# Mutating a minibinder against a TrmB domain protein

The target is the transcription regulator TrmB N-terminal domain-containing protein from the Parcubacteria group.

Target sequence: MVVEQLLTIGLSQGESEVYLASLQLGYASVQQIADKAVINRTTAYSYIKNLIAKGLISTEEKVGKQYFIAEKPERLKYFWKKQEEEVKRRKESLDNIMPELESLYNLASGRPSVKLYDINQLDLARDYIVKKRSNNLFNIFNYEHYKGFISKAHVSSLIDSTLNFKALYIAENKVLDRKLHDFIGEDKFALKYLPYNRFNALCEILIADDEIYISRESEMLIINDVVFAKTLQILFHSMWEWAEDF

Starting binder sequence: SYEEFLEAAEELAEEMREAKRSGKEDELSEMSKEELRTLIDYYAENYEAFNDETVKKLKEMFGV

This is the structural model for those sequences.
Amino acid sequence: MVVEQLLTIGLSQGESEVYLASLQLGYASVQQIADKAVINRTTAYSYIKNLIAKGLISTEEKVGKQYFIAEKPERLKYFWKKQEEEVKRRKESLDNIMPELESLYNLASGRPSVKLYDINQLDLARDYIVKKRSNNLFNIFNYEHYKGFISKAHVSSLIDSTLNFKALYIAENKVLDRKLHDFIGEDKFALKYLPYNRFNALCEILIADDEIYISRESEMLIINDVVFAKTLQILFHSMWEWAEDF
Amino acid sequence: SYEEFLEAAEELAEEMREAKRSGKEDELSEMSKEELRTLIDYYAENYEAFNDETVKKLKEMFGV
């Protein structure tokens, strides 16, 4: 019963049995612990080393002989807290690589995927777009719906992240937002104007090679599909030919 | 099929060029919406990832 509970805390069977033997003895040589736990000396010493590393047993030497001291059982709470922190860090590490893993999966499987992000995840999705290092970024945005979300820092990051960035600025009038003035003439960035009667989508569309990011206010859809992306790219380039320089 | 969608997109591109040459620019939005609607509907029929909620959101976003 106690051994089973120690297993759930994260000790192995042998570690649990040795720990209980050490607790019952309090202060003991390796041979005394081995005898109590009914295992050989070498096996006992291996488990004792693991328990020392976990902070559950300490050691001291007296007159050239090594003794082992069971720490207060309260140290199990500290051990569990460290396990919990480690699990949290592992989850964070997995979350950080998830976009890359999904990209590799979609490449191999050929199946389209669609994932919805909300406002709490928008910065993470934007950071992924920059880190992806796409060869081409094609952007279509409805200015009336996006004028409050334009960020100089984000635009600069996108320009730096790619080889070619083209944007269609869809607006009622051919008047460039002041936040975008500094980017006119950038080597890797081109911006063209379309009036609303040519295309009036209620979103921002970003095509980063084979990935499509469609965002509105507080949400973003990410579509991973080669054919969907190619179809949108053809549409983009047709509109680009029609579009006006600023 | 994929090939059919790529052919339709190339045909749309040609139609858009013809509209530019003939000064029929007020038709471009509807031509683009028709292609987007067809694309979304095909994916909704063929891929579980494009569920009813996702399709509704896409159509709202594209204005289709």

None of these binders was made or assayed; all structures and binding effects are predictions.

## 1. Ser29→Asn

Ser29, in the binder's second helix, lay against target Arg198, and their backbones shared a hydrogen bond. The Ser29→Asn variant was predicted to bind far better and became the parent sequence. Asn29 kept those contacts, packed against target Phe199 and hydrogen-bonded to both the backbone and side chain of Asn200. Its amide probably reached partners too distant for serine's short hydroxyl.

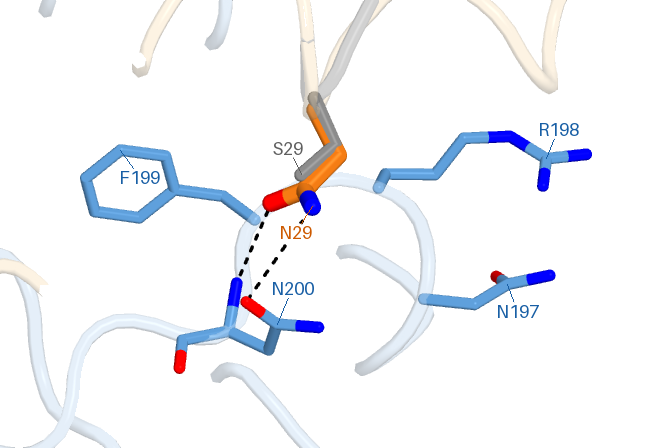
Ser29→Asn, with the old side chain in gray, the new one in orange and target Asn197, Arg198, Phe199 and Asn200 in blue. Here and below, any dashes link polar atoms that lie close in one sampled model; some don't hold up in repeat predictions, and the text doesn't count them.

## 2. Lys56→Glu

Lys56, in the binder's third helix, had no lasting contact with the target. With Lys56→Glu in place, predicted binding stayed about level, and lysine was kept. Glutamate found no partner either, which may explain why reversing the charge mattered so little.

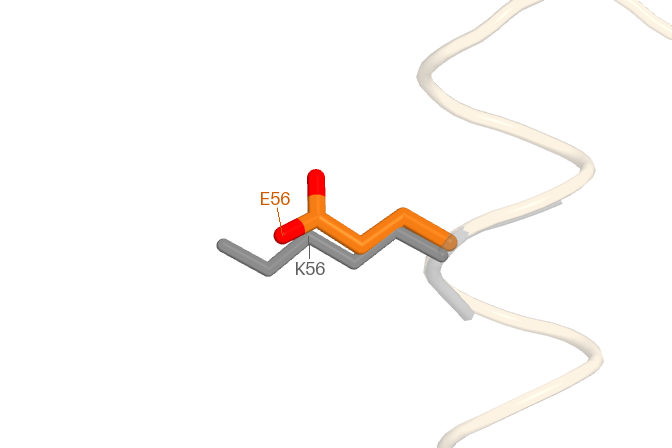
Lys56→Glu, with no target residue near enough to draw.

## 3. Arg17→Lys + Lys20→Tyr + Ser32→Ile + Thr54→Val

In the binder's first helix, Arg17 formed a salt bridge with target Glu241, while Lys20 hydrogen-bonded to that residue's backbone and touched Trp242. Ser32, in the second helix, met target Phe199 and Leu235, and Thr54, in the third, met Val114. Together, the mutations improved modelled binding, and all four entered the parent sequence.

Ile32 packed against target Phe199 and Met239, and Val54 against Val114 and Leu221. Tyr20 rested on target Trp242 without the hydrogen bond, and Lys17 lost the salt bridge. Better coverage of nonpolar surface plausibly outweighed these polar losses, though no single mutation can be credited.

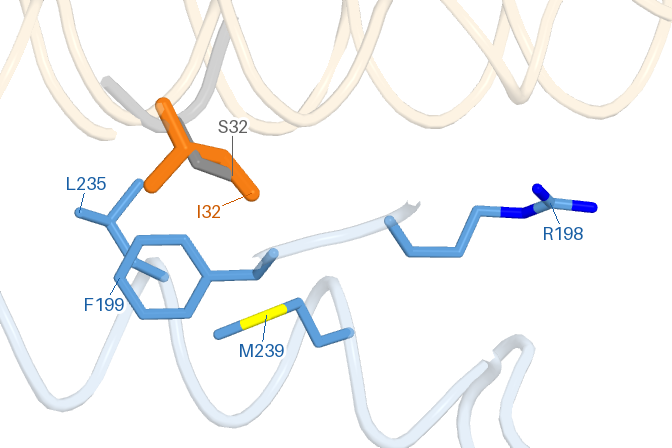
Ser32→Ile beside target Arg198, Phe199, Leu235 and Met239.

## 4. Glu10→Gln + Leu36→Tyr + Phe50→Leu + Leu58→Gly

Binder Glu10, in the first helix, touched target Ile234, and Leu36, in the second, touched Phe199. Loop residue Phe50 covered target Val114, Ile223 and Phe228, while Leu58, in the third helix, met Leu221 and Ile223. With all four mutations present, the binder's predicted hold loosened greatly, and the variant was dropped.

No reliable binding arrangement emerged, so the cause is uncertain. Glycine may have left a cavity and weakened its helix, tyrosine may have crowded the interface, or leucine may have underfilled phenylalanine's space.

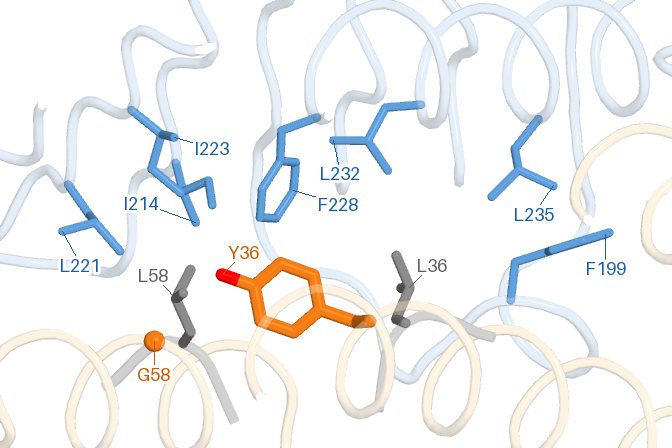
Leu36→Tyr + Leu58→Gly among target residues including Phe199, Leu221, Ile223 and Leu235.

## 5. Lys33→Glu

Lys33, in the binder's second helix, leaned on target Asn200 and hydrogen-bonded to it. Lys33→Glu appeared to hurt binding in the prediction and was discarded. Glu33 only grazed that asparagine, probably because a carboxylate cannot replace lysine as a hydrogen-bond donor.

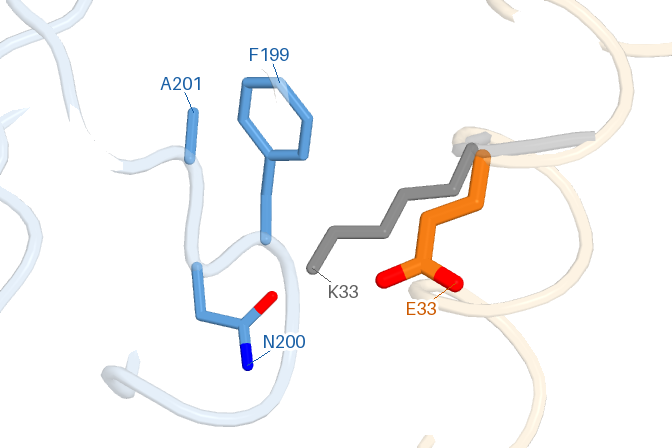
Lys33→Glu near target Phe199, Asn200 and Ala201.

## 6. Met61→Arg

Met61, in the binder's third helix, made a backbone hydrogen bond with target Leu202 and nestled among Cys203, Ile214, Arg216, Glu219 and Leu221. The Met61→Arg variant was predicted to bind about as well, so methionine stayed. Arginine preserved most contacts and formed a salt bridge with target Glu219, but binder Glu60 lost its bridge to target Arg216. The new charge pair may only have repaid the cost of drawing arginine out of water.

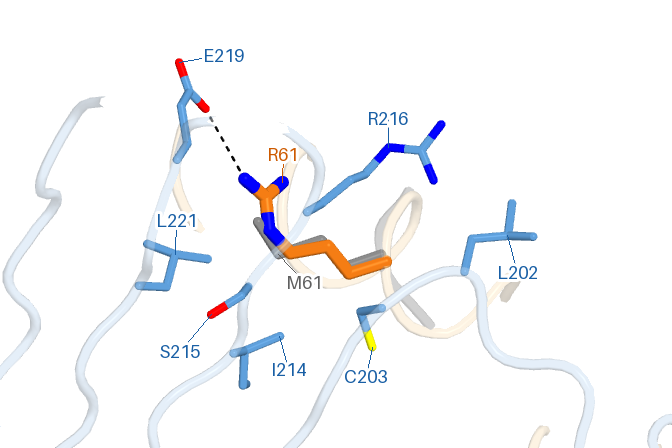
Met61→Arg among target residues including Leu202, Ile214, Arg216 and Glu219.

## 7. Glu53→Gln

Glu53, in the binder's third helix, only brushed target Leu116. With Glu53→Gln in place, computed binding remained level, and the parent sequence stood. Glutamine made the same faint contact, suggesting that the charge contributed little.

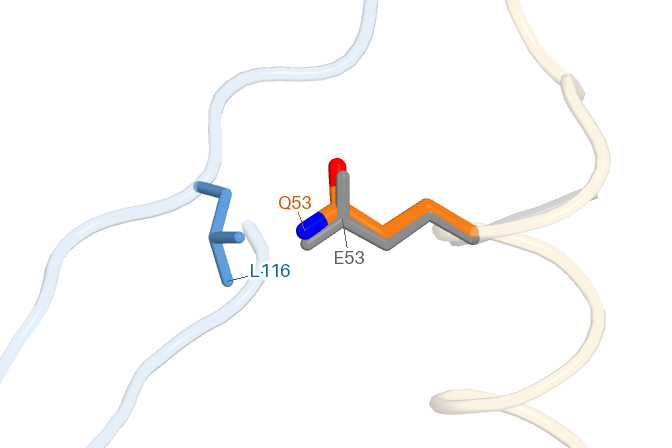
Glu53→Gln near target Leu116.

## 8. Asn29→Glu

Binder Asn29 linked the second helix to target Arg198, Phe199 and Asn200. Asn29→Glu worsened predicted binding and was rejected. Glu29 kept the bonds to the target's backbone and the Phe199 contact, but lost the packing against Arg198 and the bond to Asn200's side chain. Binder Lys33 also lost its bond to target Asn200. This network seems to suit an amide, which both donates and accepts hydrogen bonds, better than a longer acid.

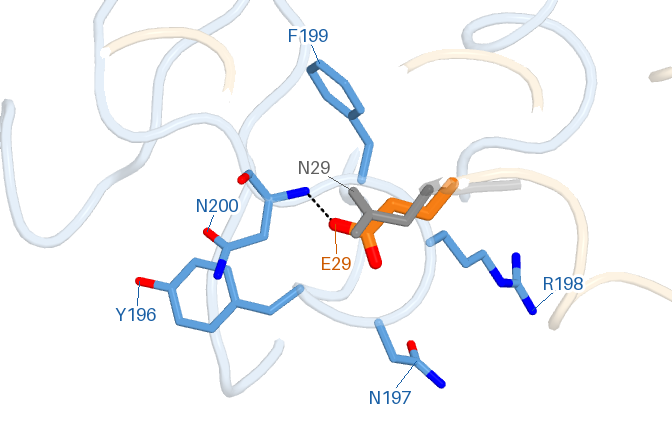
Asn29→Glu beside target residues Tyr196 through Asn200.

## 9. Leu6→Glu + Ala13→Val + Leu39→Trp + Leu58→Ile

In the binder's first helix, Leu6 skimmed target Lys230 and Ile234, and Ala13 skimmed Ile234 and Ser238. Leu39, in the second, lay on target Phe228 and Thr231, and Leu58, in the third, on Leu221 and Ile223. With these mutations present, the modelled hold was about the same, and none was adopted.

Glu6 remained marginal and Val13 settled against target Ser238, while Trp39 kept only Thr231 and Ile58 only Leu221. Gains and losses in packing may have balanced.

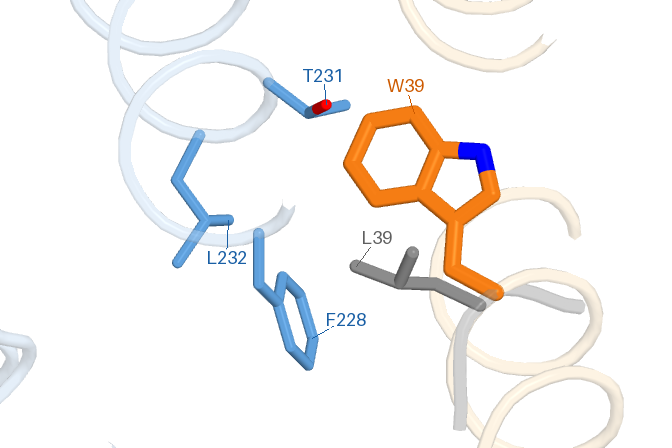
Leu39→Trp beside target Phe228, Thr231 and Leu232.

## 10. Tyr47→Phe

Tyr47, in a binder loop, rested on target Pro112. Tyr47→Phe looked neutral for predicted binding and was not retained. Phenylalanine met the same proline, so the contact probably depended on the ring and had little need of the hydroxyl.

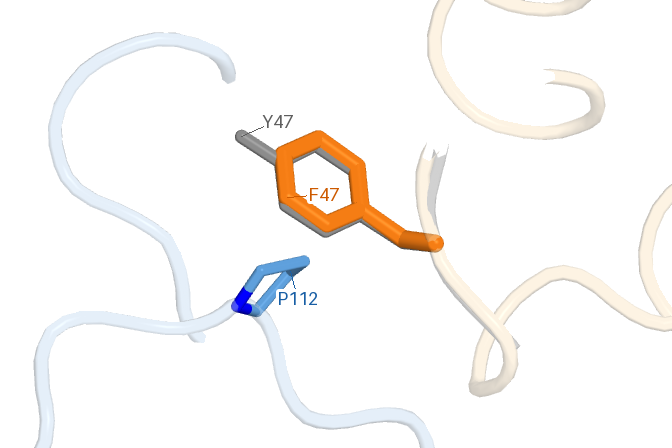
Tyr47→Phe beside target Pro112.

## 11. Ala9→His

Ala9, in the binder's first helix, sat against target Ile234. The Ala9→His variant was predicted to bind worse and was set aside. Histidine met target Thr231 instead. Binder Glu10 lost target Ile234 and binder Leu12 lost target Leu235, although the second helix gained contact with Leu235. The bulky ring likely disturbed a close fit that alanine allowed.

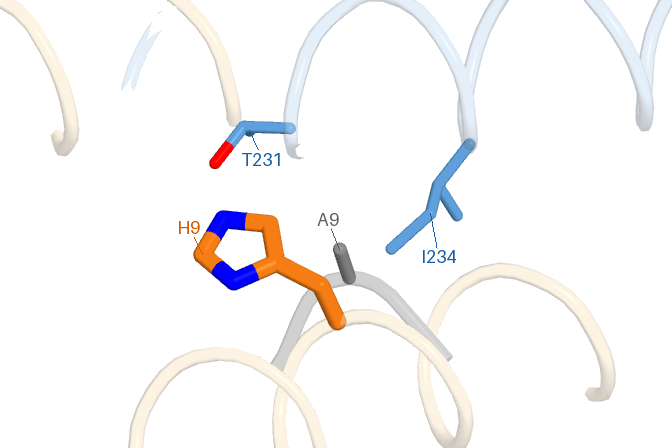
Ala9→His beside target Thr231 and Ile234.

## 12. Glu60→Ala

Glu60, in the binder's third helix, formed a salt bridge with target Arg216. With Glu60→Ala in place, predicted binding hardly moved, and glutamate stayed. Alanine only grazed target Leu202 and Arg216. The bridge was apparently dispensable, as is common where water competes for the charges.

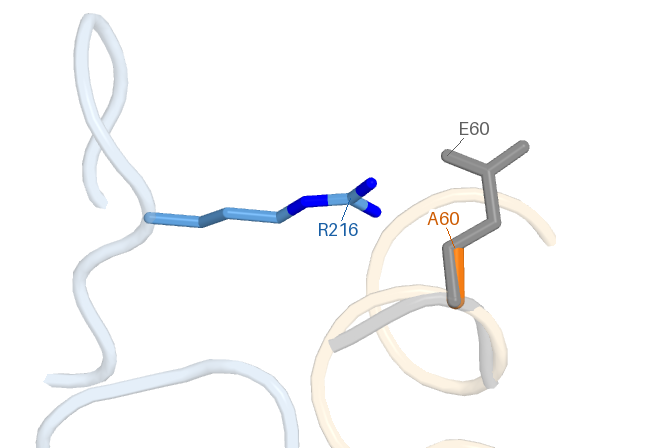
Glu60→Ala near target Arg216.

## 13. Glu10→Asn

Glu10, in the binder's first helix, lay along target Ile234. Glu10→Asn left computed binding much as it was and was not carried forward. The shorter asparagine scarcely reached the isoleucine, suggesting that this contact was a minor one.

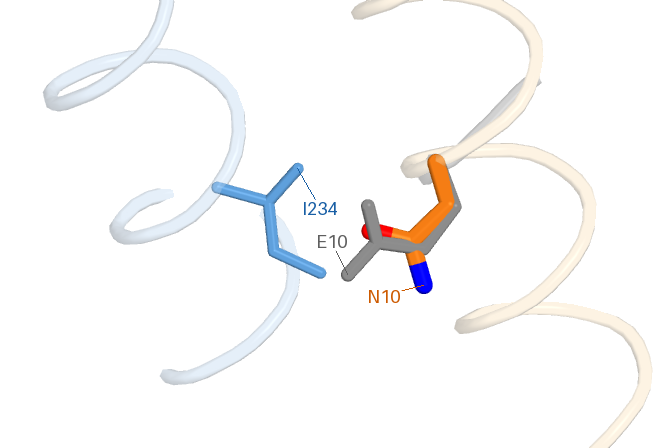
Glu10→Asn near target Ile234.

## 14. Phe5→Leu

Phe5, early in the binder's first helix, made only glancing contact with target Val227 and Thr231. Once Phe5→Leu was present, the predicted hold tightened, and this variant became the parent sequence. Both Leu5 and its neighbor Leu6 now packed against target Val227. The smaller nonpolar side chain probably let the helix seat more snugly.

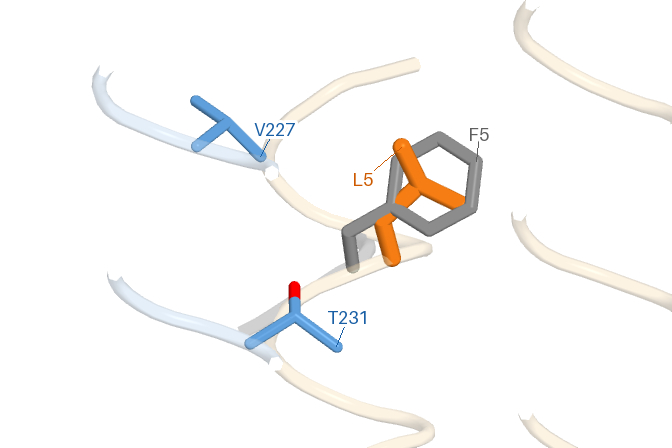
Phe5→Leu beside target Val227 and Thr231.

## 15. Glu10→Lys

Binder Glu10 still touched target Ile234 in the new parent sequence. Glu10→Lys seemed neutral in the prediction, so glutamate remained. Lysine made the same contact, presumably through its hydrocarbon stem, with charge playing little part.

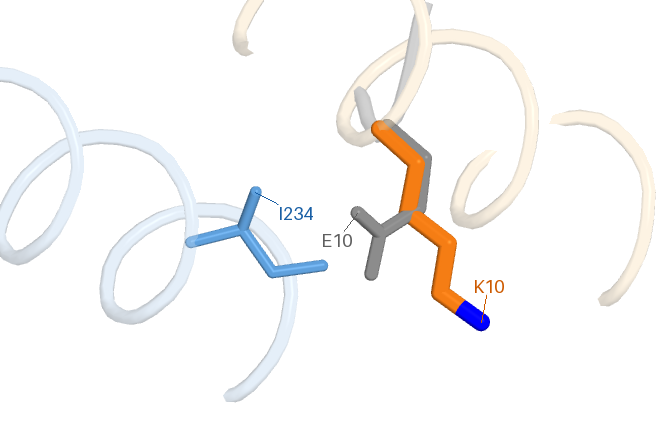
Glu10→Lys near target Ile234.

## 16. Tyr20→Lys

Tyr20, in the binder's first helix, lay against target Trp242. The Tyr20→Lys variant, which restored the starting residue, was predicted to bind about equally, and tyrosine was kept. Lysine touched target Trp242 and regained the hydrogen bond to Glu241's backbone. This suggests that variant 3 owed its gain mainly to one or more of its other mutations.

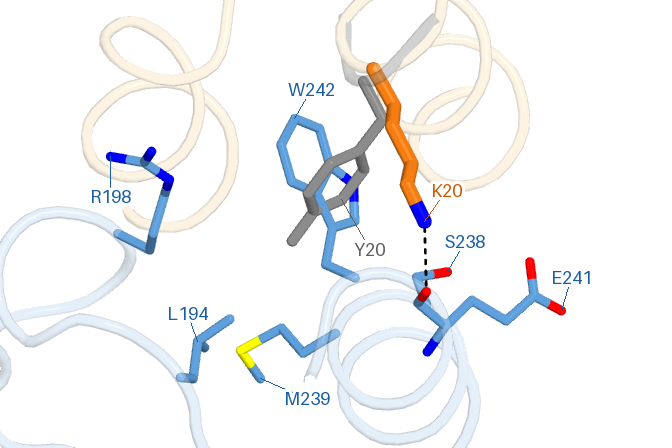
Tyr20→Lys among target residues including Arg198, Glu241 and Trp242.

## 17. Glu35→Gly

Glu35, in the binder's second helix, lightly touched target Thr231 and Leu235. With Glu35→Gly in place, modelled binding stayed roughly level, and the parent sequence was unchanged. Glycine made no persistent contact, and binder Met16 lost its packing against target Met239. The glutamate was probably too peripheral to matter much.

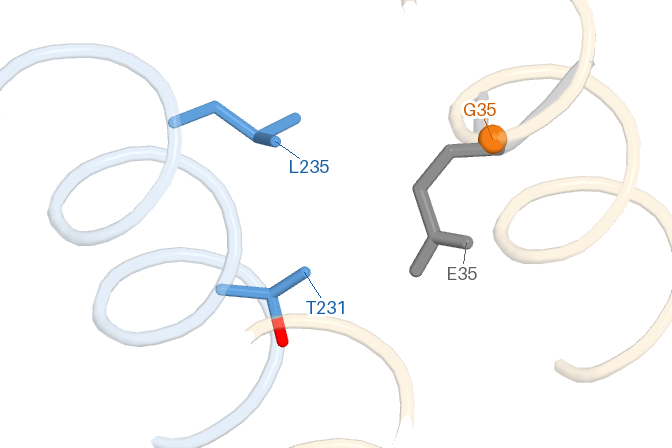
Glu35→Gly near target Thr231 and Leu235.

## The resulting binder and what the target favors

The best design was variant 14, carrying Phe5→Leu + Arg17→Lys + Lys20→Tyr + Ser29→Asn + Ser32→Ile + Thr54→Val. It was predicted to bind far better than the starting binder, with a confidently modelled interface.

Final sequence: SYEELLEAAEELAEEMKEAYRSGKEDELNEMIKEELRTLIDYYAENYEAFNDEVVKKLKEMFGV

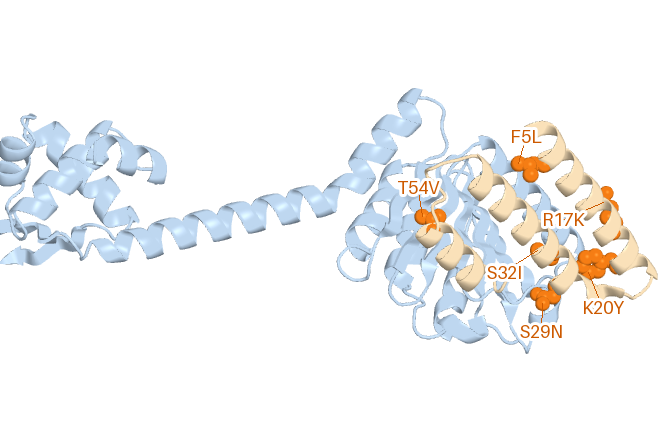
The final complex, with the target in pale blue, the binder in pale orange and the mutated side chains as orange spheres.

The predictions favor hydrogen-bond donors facing the target's Arg198–Asn200 loop, namely asparagine at binder position 29 and lysine at 33. Along the target helix bearing Val227 and Ile234, they favor modest nonpolar side chains, with leucine at binder position 5 and alanine at 9.

Much of the remaining modelled interface is hydrophobic. Binder Ile32, Leu36 and Leu39 cover target Phe199, Phe228 and Met239, the rings at binder positions 43, 47 and 50 gather around target Pro112, and binder Val54, Leu58, Met61 and Phe62 lie on the target's strands. Most of these were not varied alone, so their individual weights are uncertain.

Changing the charge at binder positions 10, 35, 53, 56 and 60 made little predicted difference. The predictions argue against glutamate at 29 or 33, a bulky residue such as histidine at 9, and reshaping several hydrophobic contacts at once in the manner of variant 4.